The nanobody in this study covers a patch of β-strands and neighboring loops on a Pseudomonas protein annotated as a FimD/PapC C-terminal domain-containing protein. The patch mixes aromatic and aliphatic side chains with an arginine and a pair of adjacent aspartates. Every structure and binding outcome here is a computed prediction, and none comes from an experiment.

The target, which may be one domain of the full protein: MRAEFNTRIGVRALVTLLQPDGNPVPFGSSVERADGKGGSIVGDDGQVYLAGLPPTGDLAVRWGAGTRQACRARYQLPTNSGKTVSYVNAECQ

The starting nanobody: QVKLQESGGGLVQPGGSLRLSCASSVPISIFYLVGWYRQAPGKQRELVAGISAKGTTHYADSVKGRFTISRDDAKNTVFLQMNSLTTEDTAVYYCNAWRFTEDGPNQYWGQGTQVTVSS

The two are predicted to dock like this:
Amino acid sequence: MRAEFNTRIGVRALVTLLQPDGNPVPFGSSVERADGKGGSIVGDDGQVYLAGLPPTGDLAVRWGAGTRQACRARYQLPTNSGKTVSYVNAECQ
Amino acid sequence: QVKLQESGGGLVQPGGSLRLSCASSVPISIFYLVGWYRQAPGKQRELVAGISAKGTTHYADSVKGRFTISRDDAKNTVFLQMNSLTTEDTAVYYCNAWRFTEDGPNQYWGQGTQVTVSS
């Protein structure tokens, strides 16, 4: 197990997840960080709250058991001080 | 410290109605999303209905037009009105809520309430 000092305090994000067809990822979809360090749920308009994020990373997203009911998104946080919530879009394919 | 308590489950005949309540030990305004999930024997837990802090509602296709989610912030309670029940609605129903803190998104679950639809 790897400890990540200060990441859970500094970087919070609201990530908007969009499917390849341009539609938001469905409300209620589960989201897991690919690094295994946390999960969340999609709310309105494909939006998911996350914290402790590295500057780039991958998210595994699922809203059903089928392969077409899942997608993977890569996010890139904007350059900032880390004192506010970052707003970022990511395509989920 | 956050506690969610479901109530209102029980035995009902097909075509009947039940109203589930999810009482919160804290103001529900702190949650950005509250949902009802259900799990029938041998099946995966599934989202039935959700309500955001802004009051936007979402429903599973299987319950649209029959179920209504609502919130009463003064009573710290979220409701699920279930009408036109069928045997396929038989399940344990769980309240779930999400809060965003400095440590990240946190979720809370109630212990569940049984709904049985039987002729």
């Amino acid at each position: 197990m790897r400890a990540e000092f200060n990441t859970r305090i500094g970087v919070r994000a609201l990530v908007t997840l969009l499917q390849p067809d341009g539609n938001p990822v469905p409300f209620g979809s589960s989201v897991e960080r690919a690094d295994g360090k946390g999960g969340s749920i999609v709310g309105d308009d494909g939006q998911v709250y996350l914290a402790g994020l590295p500057p780039t990373g991958d998210l595994a997203v699922r809203w059903g058991a089928g392969t077409r009911q899942a997608c993977r998104a890569r996010y890139q946080l904007p350059t900032n001080s880390g004192k506010t919530v970052s707003y970022v879009n990511a395509e989920c394919q | 410290q956050v506690k969610l308590q479901e109530s209102g489950g029980g035995l009902v005949q097909p075509g009947g109605s039940l109203r589930l309540s999810c009482a919160s030990s804290v103001p529900i305004s702190i949650f950005y999303l509250v949902g009802w999930y259900r799990q029938a024997p041998g099946k995966q837990r599934e989202l039935v209905a959700g309500i955001s802090a802004k009051g936007t509602t979402h429903y599973a296709d299987s319950v649209k037009g029959r179920f209504t989610i609502s919130r009463d912030d003064a009573k710290n309670t979220v409701f699920l009105q279930m009408n036109s029940l069928t045997t396929e609605d038989t399940a344990v129903y769980y309240c779930n809520a999400w809060r965003f803190t400095e440590d990240g998104p946190n979720q809370y679950w109630g212990q569940g309430t049984q709904v049985t639809v039987s002729s």

Residues are numbered sequentially along each chain, without an antibody numbering scheme. At the start, CDR1 meets the target's Phe27 and Tyr49, and CDR2 reaches its Phe27 and Asp44. CDR3 lies across the target's Arg12, Ser40, Ile41, Tyr49 and Leu50. Each trial mutates the best design so far, the incumbent, and is compared with it.

## Trial 1: Phe100 to Val

The binder's Phe100, in CDR3, rests against the target's Arg12, Tyr49 and Leu50. With Val in its place, the design is predicted to bind far worse.

Val keeps only Tyr49. Small gains elsewhere, including a hydrogen bond from the binder's Thr56 to the target's Asp44, do not compensate. A short, branched side chain probably cannot span the surface that the ring covers.

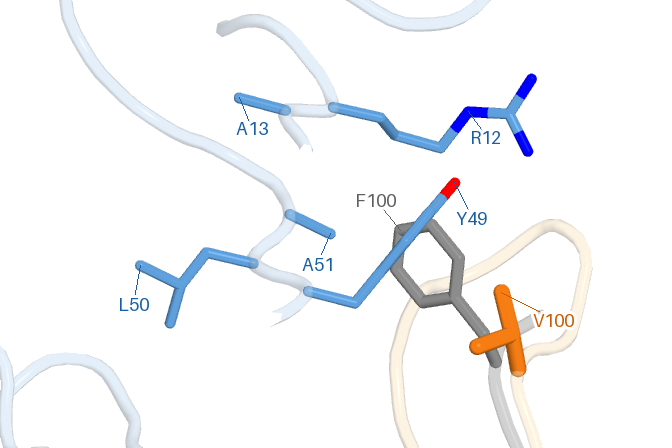
Phe100 to Val near the target's Arg12, Tyr49 and Leu50, with the old side chain gray, the new one orange and target residues blue. Each close-up shows one of several predicted models, with close polar atoms joined by dashes; only those that persist from model to model count as bonds in the text.

## Trial 2: Tyr32 to Lys

Tyr32 in CDR1 leans on the target's Tyr49. Mutating it to Lys sharply decreases predicted affinity.

The lysine finds no lasting partner, the nanobody shifts, and CDR3 loses its hold on the target's Arg12 and Leu50. A flexible, charged chain seems a poor substitute for a ring that may help position the whole binder.

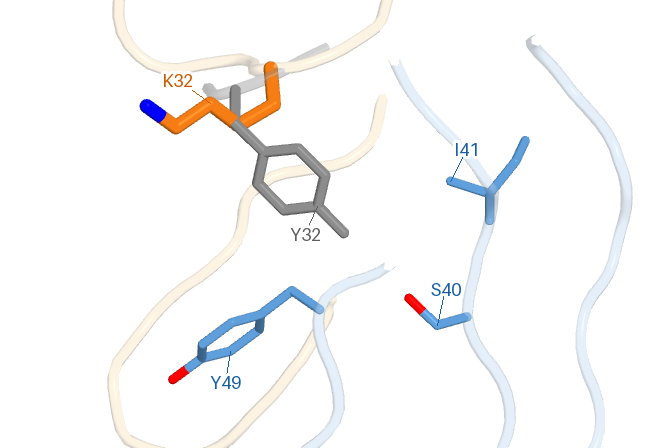
Tyr32 to Lys beside the target's Ser40, Ile41 and Tyr49.

## Trial 3: Leu33 to Trp, Ile51 to Gln, Phe100 to Met

The binder's Leu33 sits against the target's Phe27, which its Ile51 only grazes, while Phe100 covers Arg12, Tyr49 and Leu50. Together, these mutations are predicted to impair binding severely.

No reliable bound arrangement emerges, so there are no new contacts to interpret. Crowding at 33 and the lost ring at 100 are plausible causes, but neither is isolated.

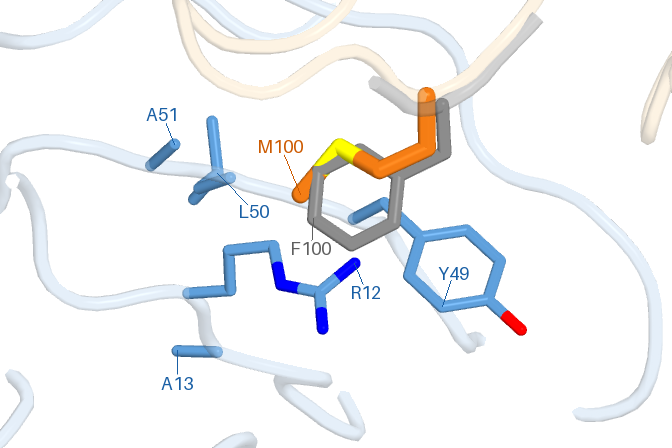
Phe100 to Met with the target's Arg12, Tyr49 and Leu50.

## Trial 4: Tyr32 to Trp, Leu33 to Val, Thr56 to Arg

In CDR1, Tyr32 touches the target's Tyr49 and Leu33 its Phe27. In CDR2, Thr56 lies against the target's Asp44. The triple mutant is predicted to bind better and becomes the incumbent.

Trp32 keeps Tyr49, reaches the target's Ile41 and hydrogen-bonds to that residue's backbone. Val33 holds Phe27 and also meets Ile41, while Arg56 forms salt bridges with the target's Asp44 and Asp45. An indole offers both a broad face and a hydrogen-bond donor, and arginine complements an acidic patch. Each could contribute, but the credit belongs to the set.

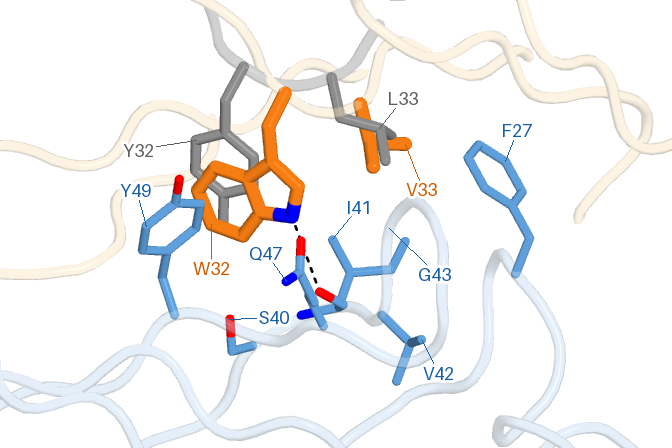
Tyr32 to Trp and Leu33 to Val among the target's Phe27, Ile41 and Tyr49.

## Trial 5: Gly104 to Ala

Gly104 in CDR3 just brushes the target's Ala51. Changing it to Ala is expected to hurt.

The methyl group adds no real contact. The binder's His58 gains a hydrogen bond to the target's Asp44, but Trp32 loses its bond to Ile41 and Pro105 leaves Leu50. Glycine may allow a loop shape that alanine disturbs.

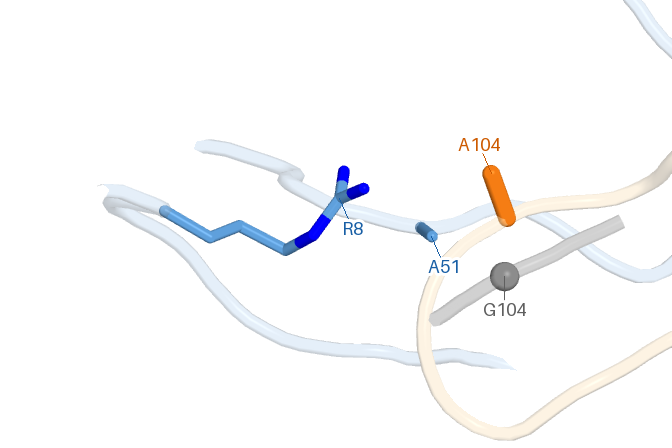
Gly104 to Ala near the target's Arg8 and Ala51.

## Trial 6: Thr57 to Pro

Thr57 in CDR2 has no consistent contact with the target. Predicted affinity increases when it becomes Pro, and this design takes over as the incumbent.

The proline stays clear of the target too, but neighboring His58 recovers the hydrogen bond to the target's Asp44 that it makes in the starting design. Proline restricts the backbone and may steady the stretch carrying Arg56 and His58.

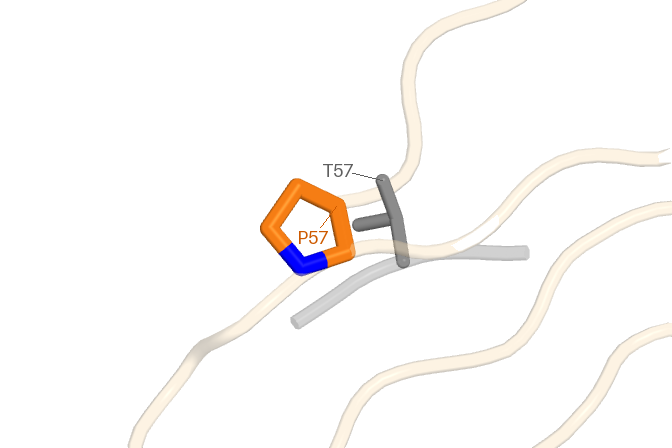
Thr57 to Pro, with no target residue close enough to draw.

## Trial 7: Phe100 to Val

In the updated incumbent, the binder's Phe100 still spans the target's Arg12, Tyr49 and Leu50. The Val mutant is predicted to bind much worse here as well.

Again only Tyr49 remains within reach. The changes in CDR1 and CDR2 apparently cannot cover for the missing ring.

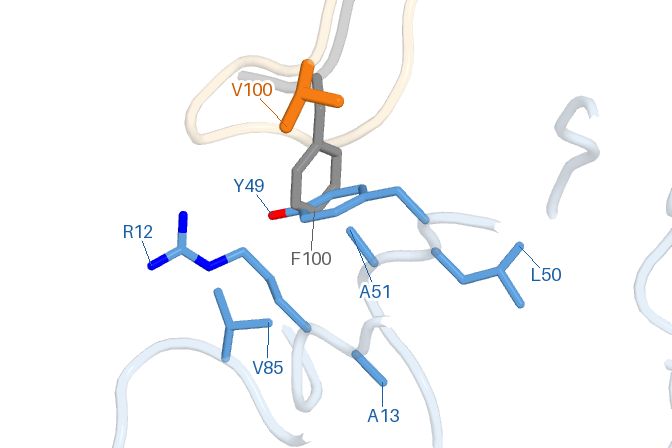
Phe100 to Val with the target's Arg12, Tyr49, Leu50 and Val85.

## Trial 8: Pro105 to Val

Pro105 in CDR3 nestles against the target's Ser40 and Leu50. Val leaves predicted affinity essentially unchanged, and the incumbent stays.

Val105 keeps Leu50 and trades Ser40 for Tyr49. The binder's Phe100 exchanges the target's Leu50 for Val85, and the backbone of its Thr101 bonds to Arg12. Compact, nonpolar character may matter more here than proline's ring.

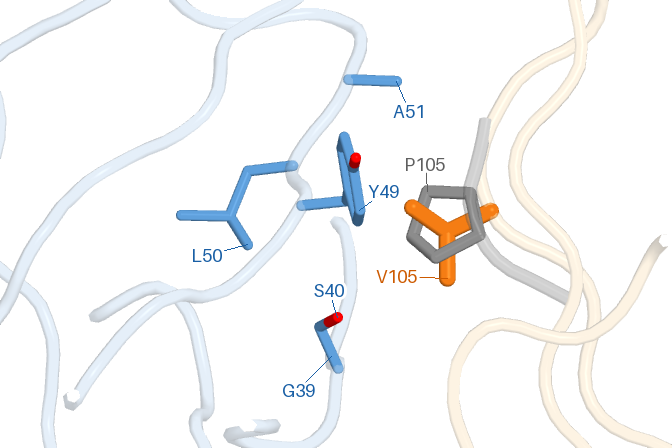
Pro105 to Val beside the target's Ser40, Tyr49 and Leu50.

## Trial 9: Lys54 to Ile, Thr101 to Tyr, Gly104 to Leu

These binder residues are all peripheral: Lys54 skims the target's Asp44, Thr101 its Arg12 and Gly104 its Ala51. The combination is predicted to bind about as well as the incumbent and is not kept.

The new side chains make only glancing contacts, yet the nanobody repositions. Trp32 gives up the target's Ile41 side chain and gains Leu14, Gly43 and Gln47, while Phe100 loses Arg12 and Leu50. Gains and losses may cancel in this different pose.

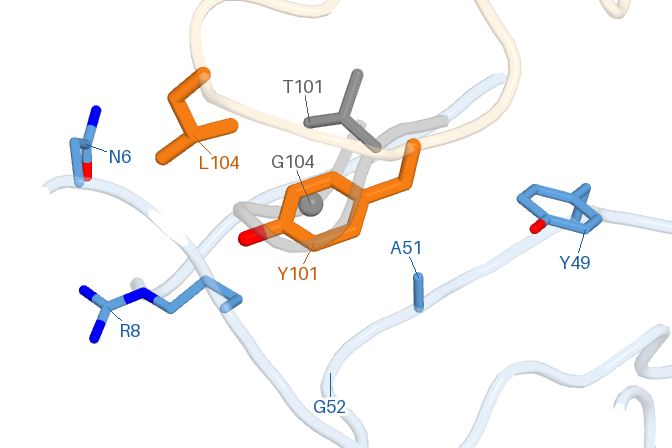
Thr101 to Tyr and Gly104 to Leu near the target's Asn6, Arg8, Tyr49 and Ala51, with the old binder laid onto the new pose.

## Trial 10: Lys54 to Ser, Thr101 to Ile, Gly104 to Glu

The same binder residues, lightly touching the target's Asp44, Arg12 and Ala51, receive different replacements. This set is predicted to impair binding.

Ser54 hydrogen-bonds to Asp44, but Ile101 and Glu104 engage nothing steadily. The binder's Phe100 loses the target's Arg12 and Leu50, and Pro105 also leaves Leu50. The loosened CDR3 probably outweighs the new bond.

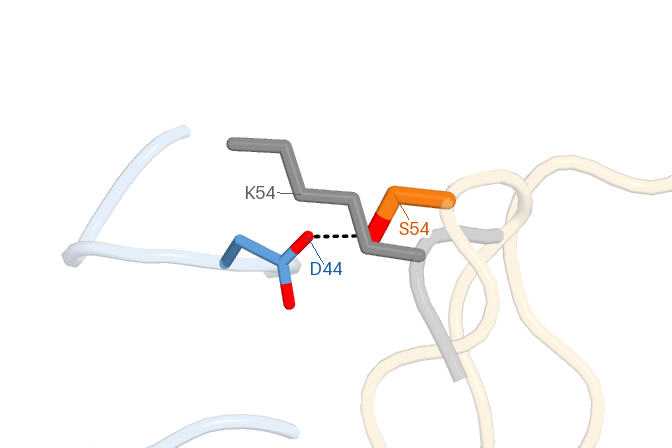
Lys54 to Ser next to the target's Asp44.

## Trial 11: Thr101 to Ile

Thr101 in CDR3, in faint contact with the target's Arg12, now changes alone. With Ile, predicted affinity decreases.

Ile101 only grazes Arg12 too, so the contacts do not explain the loss. This mutation may account for part of the previous result.

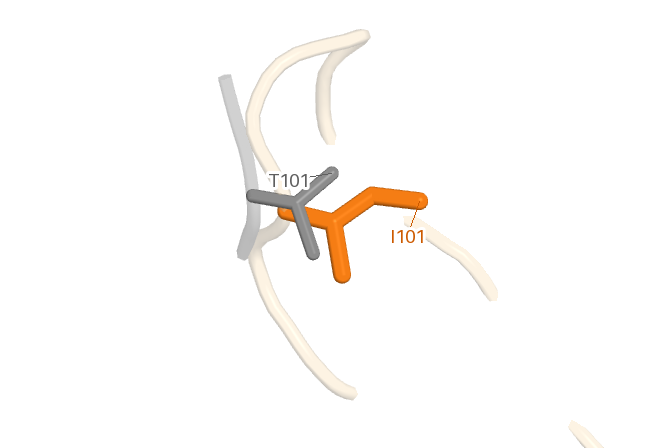
Thr101 to Ile, with no target residue near enough to show.

## Trial 12: Trp32 to Asn, Ser52 to His, Phe100 to Tyr

The binder's Trp32 engages the target's Ile41 and Tyr49, Ser52 hydrogen-bonds to Asp44, and Phe100 covers Arg12, Tyr49 and Leu50. Replacing them all is expected to hurt badly.

The complex has no trustworthy predicted pose. Interface residues in every CDR change at once, so no single mutation can take the blame.

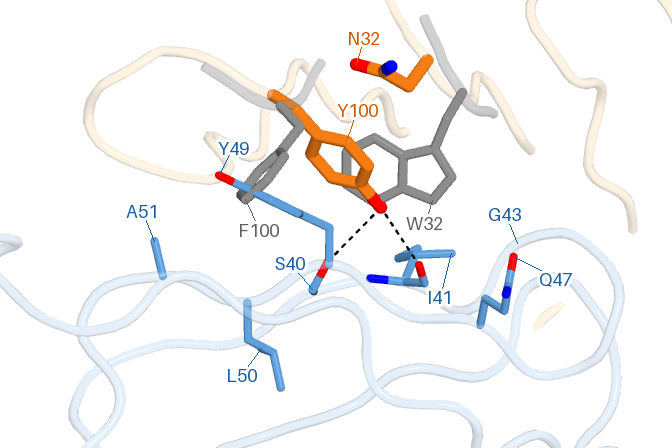
Phe100 to Tyr and Trp32 to Asn around the target's Ile41, Tyr49 and Leu50.

## Trial 13: Gly104 to Ala

The binder's Gly104, at the edge of the target's Ala51, becomes Ala again, now with Pro57 present. The mutant is predicted to bind worse.

Ala104 still adds little. Despite new contacts elsewhere, Trp32 no longer lies against the target's Ile41 and Tyr49, and Phe100 loses Arg12. The effect looks indirect, though glycine is not indispensable: Leu is tolerated in trial 9, with other mutations and a shifted pose.

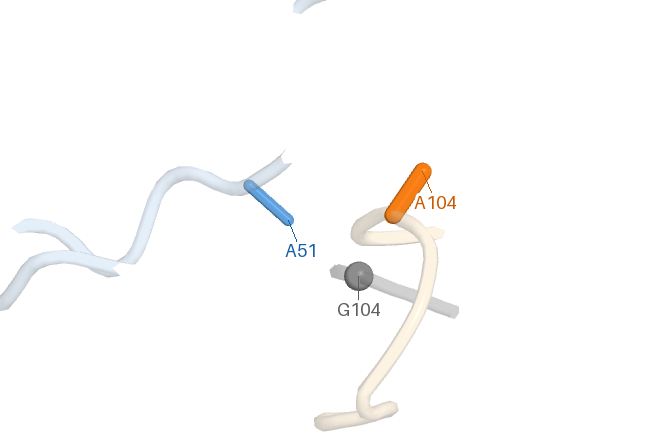
Gly104 to Ala beside the target's Ala51.

## Trial 14: Gly50 to Trp

Gly50 in CDR2 makes only marginal contact with the target's Phe27. Installing Trp is predicted to impair binding.

The indole does reach the target's Phe27 and Ile41, and the binder's Lys54 gains a salt bridge to Asp45. However, His58 loses its hydrogen bond to Asp44. The added bulk may crowd a region that already fits, so more contact need not mean a better interface.

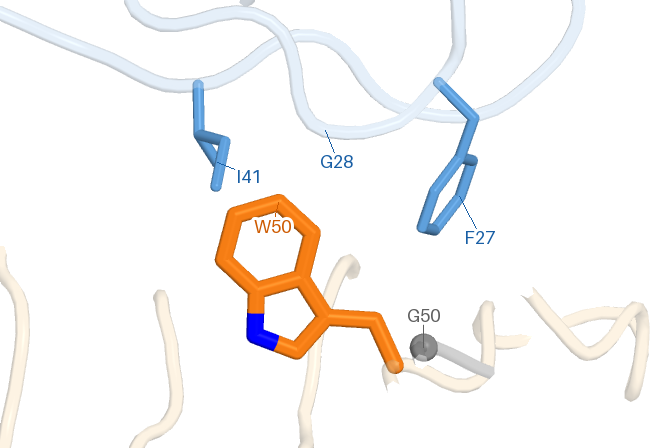
Gly50 to Trp with the target's Phe27, Gly28 and Ile41.

## Trial 15: Pro105 to Glu

The binder's Pro105, seated against the target's Ser40 and Leu50, becomes Glu. Predicted affinity decreases.

Glu105 forms a salt bridge with the target's Arg8 and a hydrogen bond to the backbone of Ala51, but abandons Ser40 and Leu50. Since Val keeps Leu50 and is tolerated, that nonpolar contact seems worth more than these polar ones.

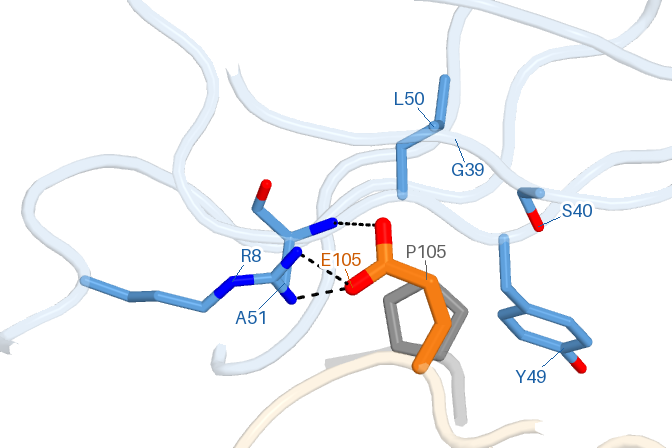
Pro105 to Glu near the target's Arg8, Ser40, Leu50 and Ala51.

## Trial 16: Thr101 to Ser

The binder's Thr101, on the fringe of the target's Arg12, becomes Ser. The design is predicted to bind about the same, so the incumbent remains.

Ser101 hydrogen-bonds to Arg12 through its own backbone, with no evident benefit. Ser, like the Tyr tolerated in trial 9, retains a hydroxyl that Ile lacks, which hints at a preference for some polarity.

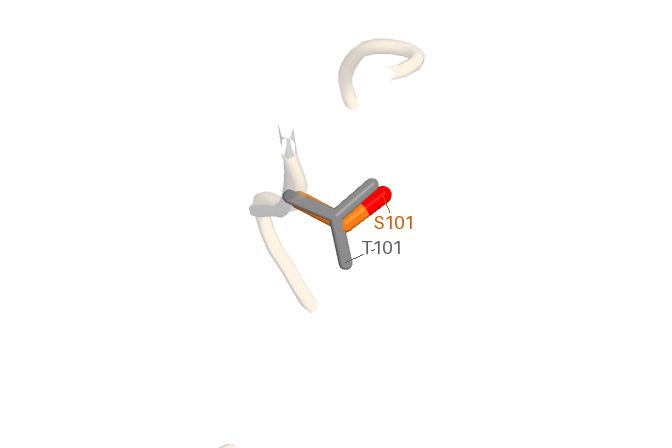
Thr101 to Ser, with no target residue within drawing range.

## Trial 17: Val33 to Ile, Ile51 to Trp, Phe100 to Tyr

The binder's Val33 touches the target's Phe27 and Ile41, Ile51 skims Phe27, and Phe100 lies over Arg12, Tyr49 and Leu50. This combination is predicted to bind far worse.

Ile33 adds the target's Gly43, while Trp51 stays peripheral. Tyr100 keeps Tyr49 and bonds to the backbone of Leu50, but no longer rests against Arg12 or Leu50. Trp32 also loses Ile41, and Pro105 loses Leu50. The added hydroxyl or the extra bulk could be disrupting the fit, but their effects cannot be separated.

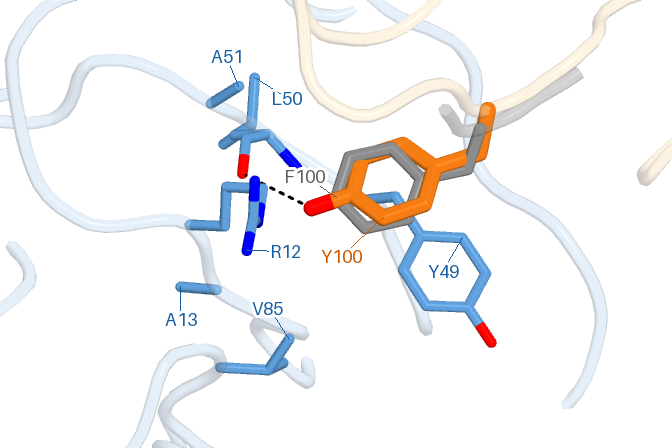
Phe100 to Tyr among the target's Arg12, Tyr49, Leu50 and Val85.

## What the target wants

The best design is the one from trial 6, carrying Tyr32 to Trp, Leu33 to Val, Thr56 to Arg and Thr57 to Pro. It is predicted to bind far better than the start, with a confidently modelled interface.

Its sequence: QVKLQESGGGLVQPGGSLRLSCASSVPISIFWVVGWYRQAPGKQRELVAGISAKGRPHYADSVKGRFTISRDDAKNTVFLQMNSLTTEDTAVYYCNAWRFTEDGPNQYWGQGTQVTVSS

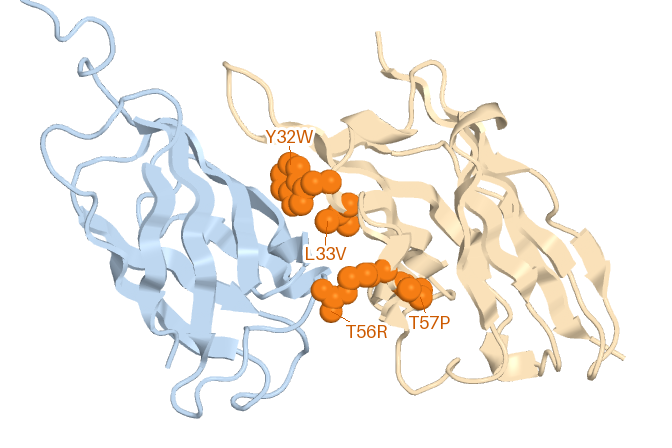
The final complex, with the target pale blue, the binder pale orange and side chains that differ from the start as orange spheres.

The predictions favor aromatic rings on the target's Tyr49 region: Phe at binder position 100, reaching Arg12 and Leu50, and Trp at 32, also engaging Ile41. Val33 supplies nonpolar contact with the target's Phe27 and Ile41. The binder's Trp98, never varied, covers Gly39 through Ile41, and a compact Pro or Val at 105 meets Leu50.

At the target's Asp44 and Asp45, the favored arrangement is a positive charge from the binder's Arg56, with hydrogen bonds to Asp44 from Ser52 and His58. Pro57 appears to support it indirectly. Trp32, Val33 and Arg56 are supported as a group, since they arrive together.

On the binder, the predictions argue against Val at 100, Lys at 32, Glu at 105, Trp at 50, Ile at 101 and Ala at 104. They give little reward for a new hydrogen bond or salt bridge that comes at the expense of the existing aromatic and nonpolar fit.